# Recognition of MraZ by a nanobody

On a helix of the bacterial transcriptional regulator MraZ stood a leucine that several nanobody side chains approached together. This case study followed a series of replacements in that nanobody, the binder.

Target sequence: MFFFGEFNYKLDEKGRIPVPPRFRIPLKDGFFLTPGPDNCINAYSIREWQTLSEKINSAVSSPSKLRKLKRAVFGQAFPAAIDGQGRVSLPESLRLHAGIAAEAVVVGVSDHLEIWAKETWDIEKADDQEQAWQILEGLENR

Starting binder sequence: QVQLVETGGGLVQPGGSLRLSCTASGFTFSKYLMTWYRQAPGKQRELVAVINSINGRANYTDSVRGRFTISRDNTKNMVYLQMNSLKPEDTAVYYCNVPADNSWGQGTQVTVSS

A model of the two together, with the target as the first chain:
Amino acid sequence: MFFFGEFNYKLDEKGRIPVPPRFRIPLKDGFFLTPGPDNCINAYSIREWQTLSEKINSAVSSPSKLRKLKRAVFGQAFPAAIDGQGRVSLPESLRLHAGIAAEAVVVGVSDHLEIWAKETWDIEKADDQEQAWQILEGLENR
Amino acid sequence: QVQLVETGGGLVQPGGSLRLSCTASGFTFSKYLMTWYRQAPGKQRELVAVINSINGRANYTDSVRGRFTISRDNTKNMVYLQMNSLKPEDTAVYYCNVPADNSWGQGTQVTVSS
């Protein structure tokens, strides 16, 4: 499934947000939440989670660096599921990492979803728009 | 509970520098994304800078990018904002904030004037 678009949601009192309806079927069998290297929560389908695991296990030659990376990505991850109301619970530790309280933005970025605090997303989005076409132009000249 | 105390504000000439500090207590500081906000007279409070707890990844509003640097010291429960190349438009009260808890400090005044 190709993840795309931007969806604004309010958290409920139990720390849940809706999963965008178009993504409920691709995520129906479960998915994984992990702190992103950015100021967000990353959400991976089971398929994309397996792909990420394979890339990490094969790409890092240093055993010490590999162990550190595995702890950061997998050791801090949570299994997630869509509940009967079409929502997902955001674990407290991930909400603290991303600075999420009342409002969140779900952003599809091709191979995964990102969940941002609204104000943090607004500054990230502005920064991305400033640089995105320059980055793309650089790839065309390689 | 959560307590945030900002220091380091003052009067500075355009082009000058200031370093703001925020002392945090009453919570497990190392688990939280931290921010600086500012509020100029007659304006809404705006996000200036953000830094996460895991790898120190920072981001900035466009008007301060390249001039301001947010940092943190989890052993001292401190957040910093190094402000270089200050402009009159940077004049504001600066607040340290814990977004996930919606907790604010009292603020520190920064005035950039010749």
């Amino acid at each position: 499934m190709f993840f795309f678009g931007e969806f604004n949601y309010k958290l409920d009192e139990k720390g849940r947000i809706p999963v965008p309806p178009r993504f409920r079927i691709p995520l129906k069998d479960g998915f994984f939440l992990t702190p992103g290297p950015d100021n967000c929560i990353n959400a991976y389908s089971i398929r994309e989670w397996q792909t990420l695991s394979e890339k990490i296990n094969s790409a890092v030659s240093s055993p010490s660096k590999l162990r550190k990376l595995k702890r950061a990505v997998f050791g801090q991850a949570f299994p997630a599921a869509i509940d009967g109301q079409g929502r997902v619970s955001l674990p407290e530790s991930l909400r603290l990492h991303a600075g999420i309280a009342a409002e969140a933005v779900v952003v599809g970025v091709s191979d995964h979803l990102e969940i941002w605090a609204k104000e943090t997303w607004d500054i990230e989005k502005a920064d991305d728009q400033e640089q995105a076409w320059q980055i793309l132009e650089g790839l065309e000249n390689r | 509970q959560v307590q945030l105390v900002e220091t380091g504000g003052g009067l500075v000439q355009p082009g000058g520098s200031l370093r703001l500090s925020c002392t945090a207590s009453g919570f497990t500081f190392s688990k939280y994304l931290m921010t600086w906000y500012r509020q100029a007279p007659g304006k809404q409070r705006e996000l200036v800078a953000v830094i996460n707890s895991i790898n120190g990844r920072a981001n900035y509003t466009d008007s301060v990018r390249g001039r301001f640097t947010i940092s943190r010291d989890n052993t001292k429960n401190m957040v910093y904002l190094q402000m270089n190349s200050l402009k009159p438009e940077d004049t504001a009260v600066y607040y340290c904030n814990v977004p996930a808890d919606n907790s604010w400090g009292q603020g520190t005044q920064v005035t950039v004037s010749s």

Every structure and binding effect described here came from computation, not from measurement. Residues were numbered sequentially along each chain, without an antibody numbering scheme.

The leucine was the target's Leu96. With its neighbours through Gly99, it met the binder's CDR1 and CDR3 loops. The target loop from Pro35 to Asn39 faced CDR2, while an acidic helix bearing Glu119, Ile123, Glu124 and Asp127 lay mainly against the framework. Each step changed one binder residue in the working design, the best sequence up to that point.

## 1. Ala100→Phe

The predicted interaction between the target and the Ala100→Phe variant suffered greatly. In CDR3, the alanine's methyl group had rested against the target's Leu96 and Gly99. With phenylalanine, no reliable binding arrangement emerged, perhaps because so close an approach left no room for a ring. Alanine stayed.

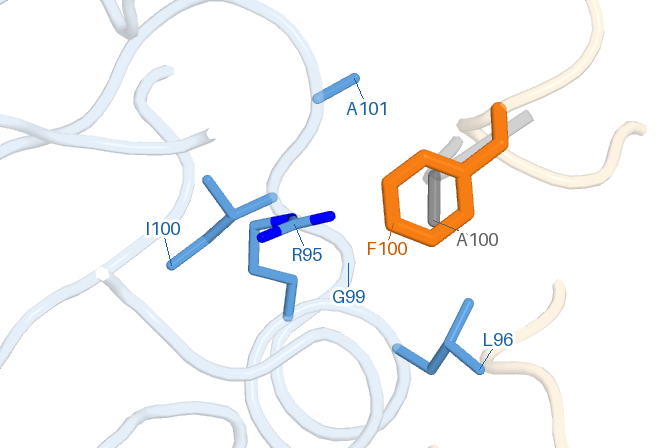
Ala100→Phe near the target's Leu96 and Gly99, with the old side chain in gray, the new one in orange and target residues in blue. Throughout, dashed lines are the polar contacts of just the one model drawn; the text follows the consensus of the predictions, so the two can differ.

## 2. Tyr32→Trp

Next came Tyr32→Trp in CDR1. Relative to the working design, the computed affinity was lowered. Both aromatic residues lay against the target's Leu96, so the contacts did not explain the loss. The larger indole may have fitted less comfortably, and tyrosine was retained.

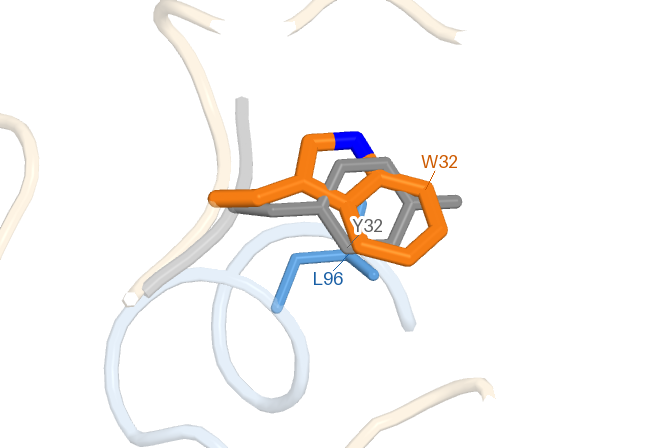
Tyr32→Trp beside the target's Leu96.

## 3. Val50→Trp

Val50→Trp, when compared with the working design, produced far looser predicted binding. This CDR2 valine had only grazed the target's Asn39, Thr120 and Ile123, and the tryptophan variant could not be placed with confidence. Any gap around the valine was probably too small for an indole. Valine was kept.

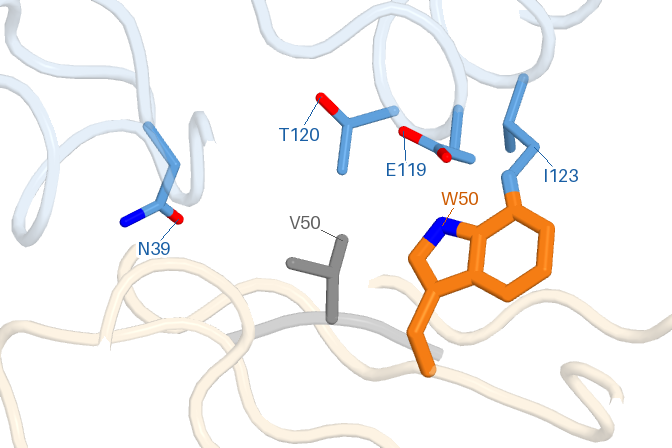
Val50→Trp among the target's Asn39, Thr120 and Ile123.

## 4. Pro99→Phe

As for Pro99→Phe, the variant was predicted to bind much more loosely. The CDR3 proline had sat against the target's Gly99, where the absence of a side chain allowed a close approach. Phenylalanine gave no dependable model of the complex. It added bulk and removed proline's restraint on the backbone, and either could have mattered. Proline remained.

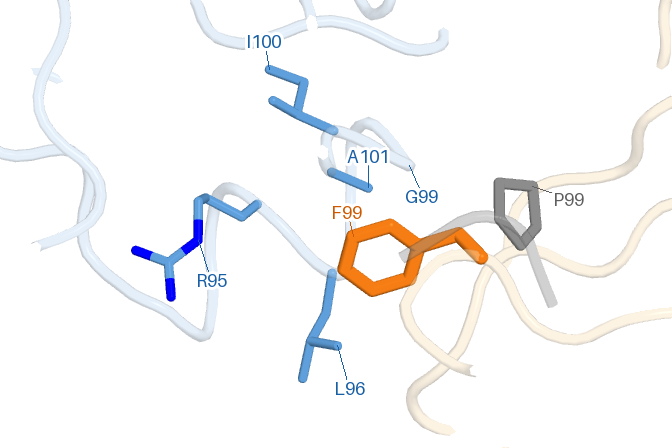
Pro99→Phe near the target's Gly99 and Ile100.

## 5. Ile54→Thr

Modelled binding after Ile54→Thr deteriorated. From CDR2, isoleucine had pressed against the target's Pro35 and His97, whereas threonine merely brushed Pro37 and His97. Elsewhere, the binder's Asn55 lost its hydrogen bond to the target's Pro37 backbone, and the binder's Leu33 and Arg57 no longer packed against the target's Gly99 and Asp38, respectively. A shorter, more polar side chain seemed to support the loop less well. The replacement was dropped.

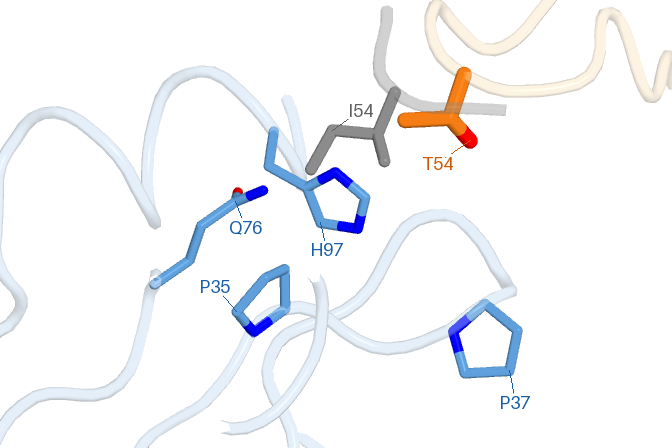
Ile54→Thr near the target's Pro35, Pro37 and His97.

## 6. Ala58→Phe

Introduced into the binder, Ala58→Phe compromised the predicted affinity. Neither residue at this CDR2 position made lasting contact with the target. The contacts therefore offered no explanation, although an indirect effect on the loop was possible. Alanine was left in place.

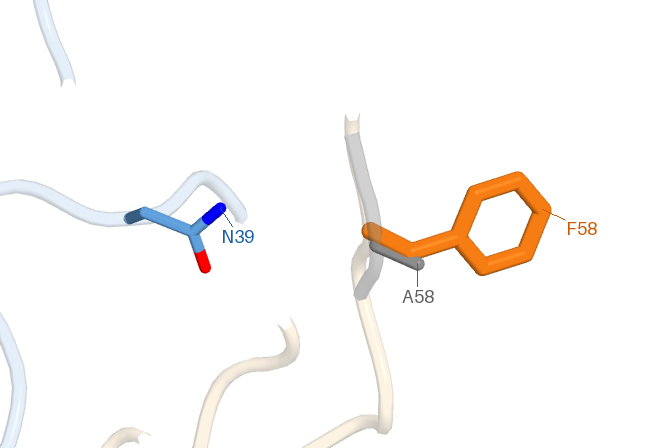
Ala58→Phe with the target's Asn39.

## 7. Lys31→Leu

The computed interaction between the target and the Lys31→Leu variant benefited. Both CDR1 residues touched the target's Leu96 and His97 only lightly, so no new contact accounted for the gain. A plausible inference was that an uncharged hydrocarbon suited the edge of Leu96 better than lysine, whose charged tip favors water. Leu31 entered the working design.

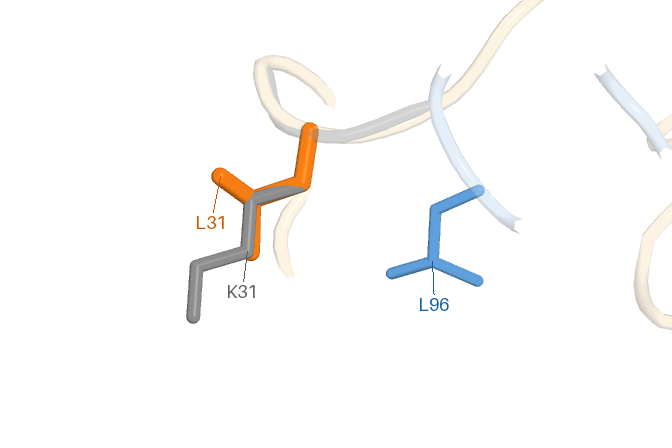
Lys31→Leu beside the target's Leu96.

## 8. Ile54→Gly

Position 54 was revisited with Ile54→Gly, and the expected affinity fell far below that of the working design. Glycine gave up the packing on the target's Pro35 and His97 and scarcely reached Asn39. The binder's Leu33 also lost its backbone hydrogen bond with the target's Leu96 and its contacts with His97 and Gly99.

The binder's Ser53 gained hydrogen bonds to the target's Asn39, and its Val50 settled against the target's Ile123, but these did not compensate. The pattern suggested that the binder had shifted once its nonpolar support was gone. Isoleucine was kept.

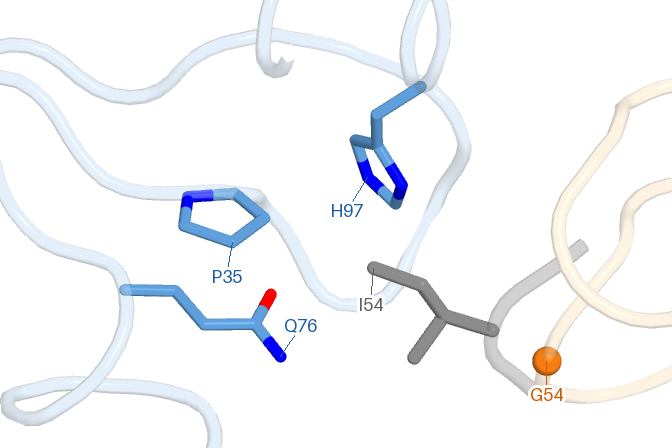
Ile54→Gly near the target's Pro35, Gln76 and His97.

## 9. Asn52→His

Asn52→His produced looser predicted binding than the working design. The CDR2 asparagine had hydrogen-bonded to the target's Asn39 and packed against Asn39 and His97. Histidine still bonded to Asn39, now also through that residue's backbone, and reached Asp38 and Trp116, but it left His97.

The binder's Ser53 and Val50 gained the same contacts as in step 8. Its Leu33 again lost the backbone bond with the target's Leu96, this time along with packing on His97 and Ala98. The larger ring apparently bought local contacts at the expense of the CDR1 fit, so asparagine stayed.

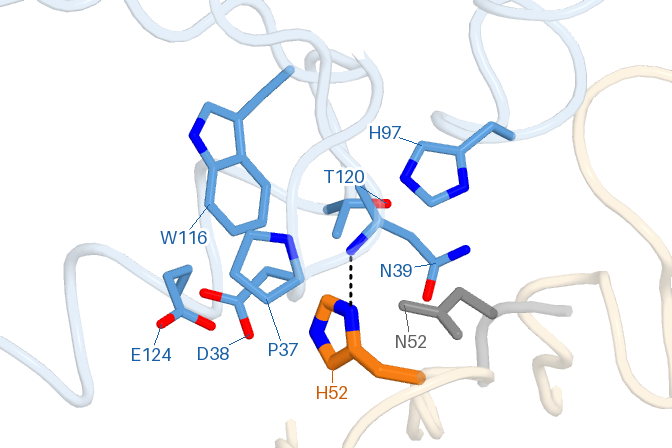
Asn52→His among the target's Asp38, Asn39, His97 and Trp116.

## 10. Arg57→Thr

With Arg57→Thr, the binder was predicted to hold the target more tightly. The CDR2 arginine had lain against the target's Asp38 and formed a salt bridge with it. Threonine surrendered both interactions and instead hydrogen-bonded to the backbone of the target's Pro37. Exposed salt bridges often contribute little, because water competes for the charges and a long side chain must lose mobility. A short polar group may have gripped this loop at lower cost. Thr57 was carried forward alongside Leu31.

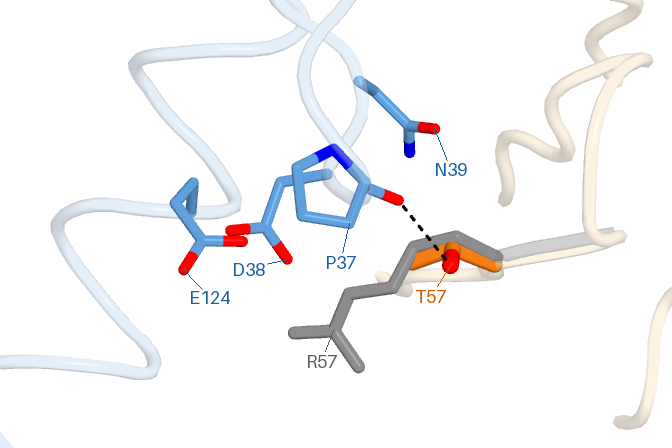
Arg57→Thr beside the target's Pro37, Asp38 and Asn39.

## 11. Leu31→Met

Computed binding after Leu31→Met remained comparable. In the working design, leucine now packed against the target's Leu96, and methionine did likewise. Nonpolar character thus seemed to matter more here than exact shape. With no clear gain, leucine was retained.

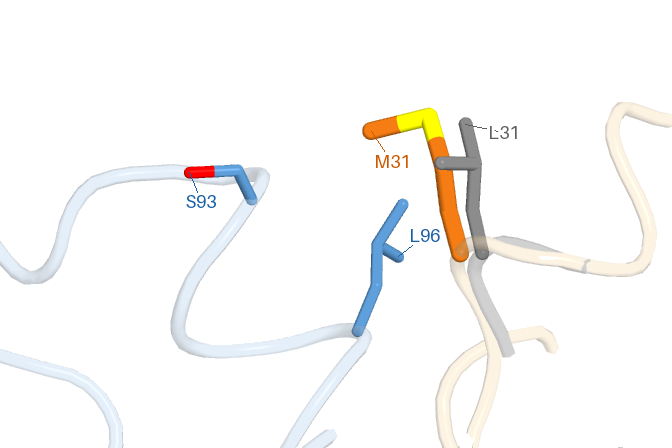
Leu31→Met near the target's Ser93 and Leu96.

## 12. Ile54→Leu

Once introduced, Ile54→Leu gave an improved predicted affinity. Leucine covered the target's Pro35 and His97 as isoleucine had, and the backbone of the binder's Thr57 gained a hydrogen bond to the target's Asn39. Moving the branch point farther from the backbone may have let CDR2 settle more closely while preserving the nonpolar bulk that threonine and glycine had lacked. Leu54 joined the working design.

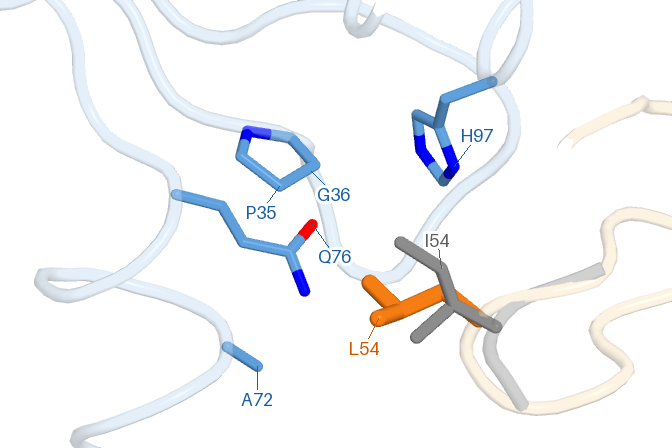
Ile54→Leu near the target's Pro35, Gln76 and His97.

## 13. Val50→Ser

The modelled interaction between the target and the Val50→Ser variant suffered. Valine had by now come to rest on the target's Thr120, and serine exchanged that contact for a hydrogen bond to Asn39. The binder's Asn59 also bonded to the target's Asn39, and its Arg65 gained a salt bridge with the target's Glu130. These polar additions apparently could not replace a modest nonpolar contact. Taken with step 3, the result suggested a space suited to a small hydrophobic residue, and valine remained.

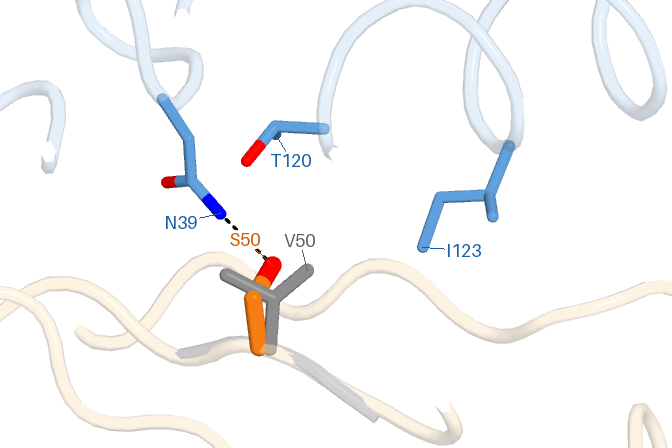
Val50→Ser among the target's Asn39, Thr120 and Ile123.

## 14. Asn52→Val

Then came Asn52→Val. Against the working design, the predicted affinity was sharply lowered, and no trustworthy complex was obtained. Valine's side chain could not reproduce the asparagine's hydrogen bond to the target's Asn39. Since histidine had kept such bonding and still fallen short, the position probably required both polarity and a compact shape. Asparagine was preserved.

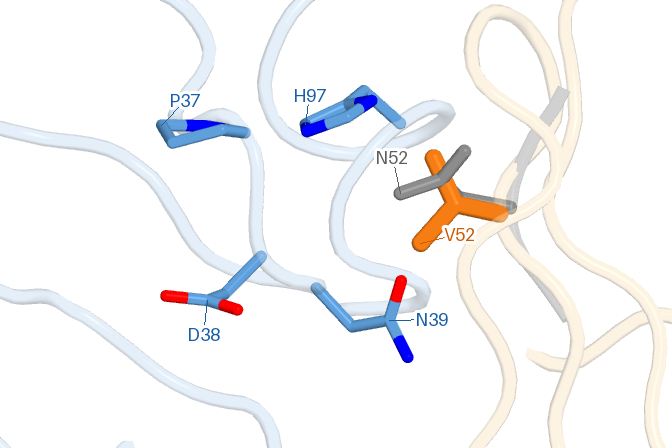
Asn52→Val, laid onto the earlier design's pose, near the target's Asn39 and His97.

## 15. Pro99→Trp

Pro99→Trp, compared with the working design, produced much looser computed binding. Where proline had fitted against the target's Gly99, tryptophan left the binder's placement uncertain, as phenylalanine had. Crowding and loss of loop rigidity both remained possible causes. Proline stayed.

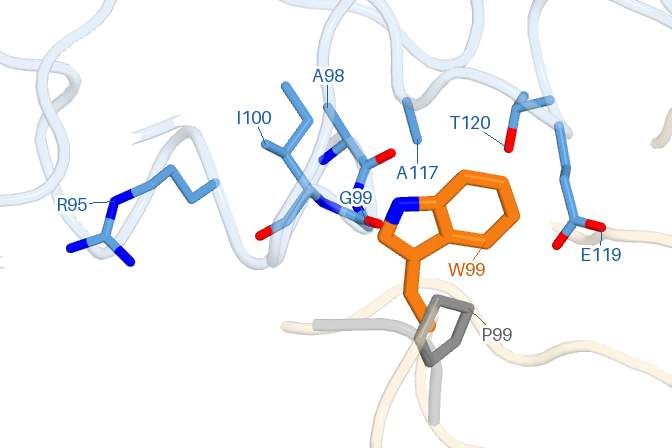
Pro99→Trp, laid onto the earlier design's pose, near the target's Ala98, Gly99 and Glu119.

## 16. Leu31→Lys

As for the reversal Leu31→Lys, the variant was predicted to bind more loosely. Leucine's packing on the target's Leu96 gave way to glancing contact with Leu96 and His97, and the backbone bond from the binder's Thr57 to the target's Asn39 disappeared. The result agreed with step 7 and supported a nonpolar preference at this position. Leucine was kept.

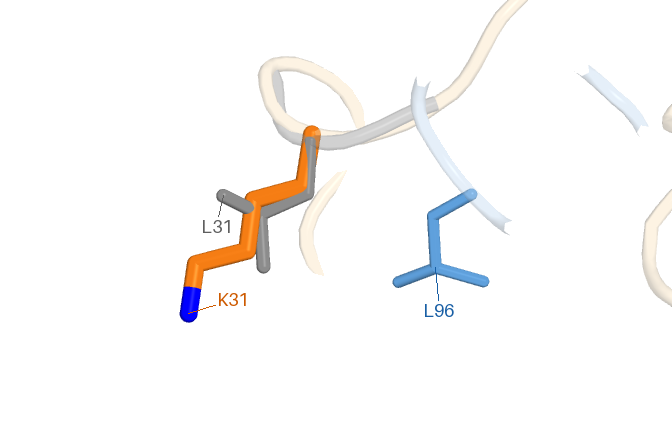
Leu31→Lys beside the target's Leu96.

## The resulting design

The best design overall carried Lys31→Leu, Ile54→Leu and Arg57→Thr. It was predicted to bind far better than the starting nanobody, with a confidently modelled interface.

Final binder sequence: QVQLVETGGGLVQPGGSLRLSCTASGFTFSLYLMTWYRQAPGKQRELVAVINSLNGTANYTDSVRGRFTISRDNTKNMVYLQMNSLKPEDTAVYYCNVPADNSWGQGTQVTVSS

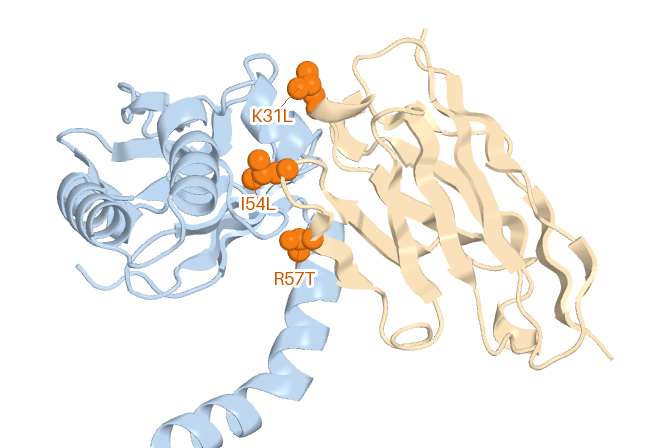
The whole final complex, with the target in pale blue, the binder in pale orange and the side chains that differ from the start as orange spheres.

## What the target asked of a binder

Around the target's Leu96, the predictions favored leucine or methionine at binder position 31 and tyrosine over tryptophan at 32. The binder's Leu33 was never replaced, but its backbone bond to that target leucine was lost in variants predicted to bind less well. Near the target's Gly99, the compact Pro99 and Ala100 of CDR3 were preferred.

In CDR2, the predictions favored leucine at 54 against the target's Pro35 and His97, and valine at 50 against Thr120. The target's Pro37–Asn39 loop was best served by short hydrogen-bonding residues: Asn52 and Thr57, accompanied by the unvaried Asn55.

Along the acidic helix, the binder's Tyr37 and Asn59 hydrogen-bonded to the target's Glu119 and Glu124, respectively. Its Leu47 rested on the target's Glu119 and Ile123, and its Arg65 paired with Asp127. These positions went untested, as did the binder's Asp62, which lay near the like charge of the target's Glu130.

The predictions argued against large aromatics at binder positions 50, 58, 99 and 100, lysine at 31, a small residue at 54, and histidine or valine at 52. They favored well-sized nonpolar packing and short polar links, and did not reward extra hydrogen bonds or salt bridges gained at the cost of that fit.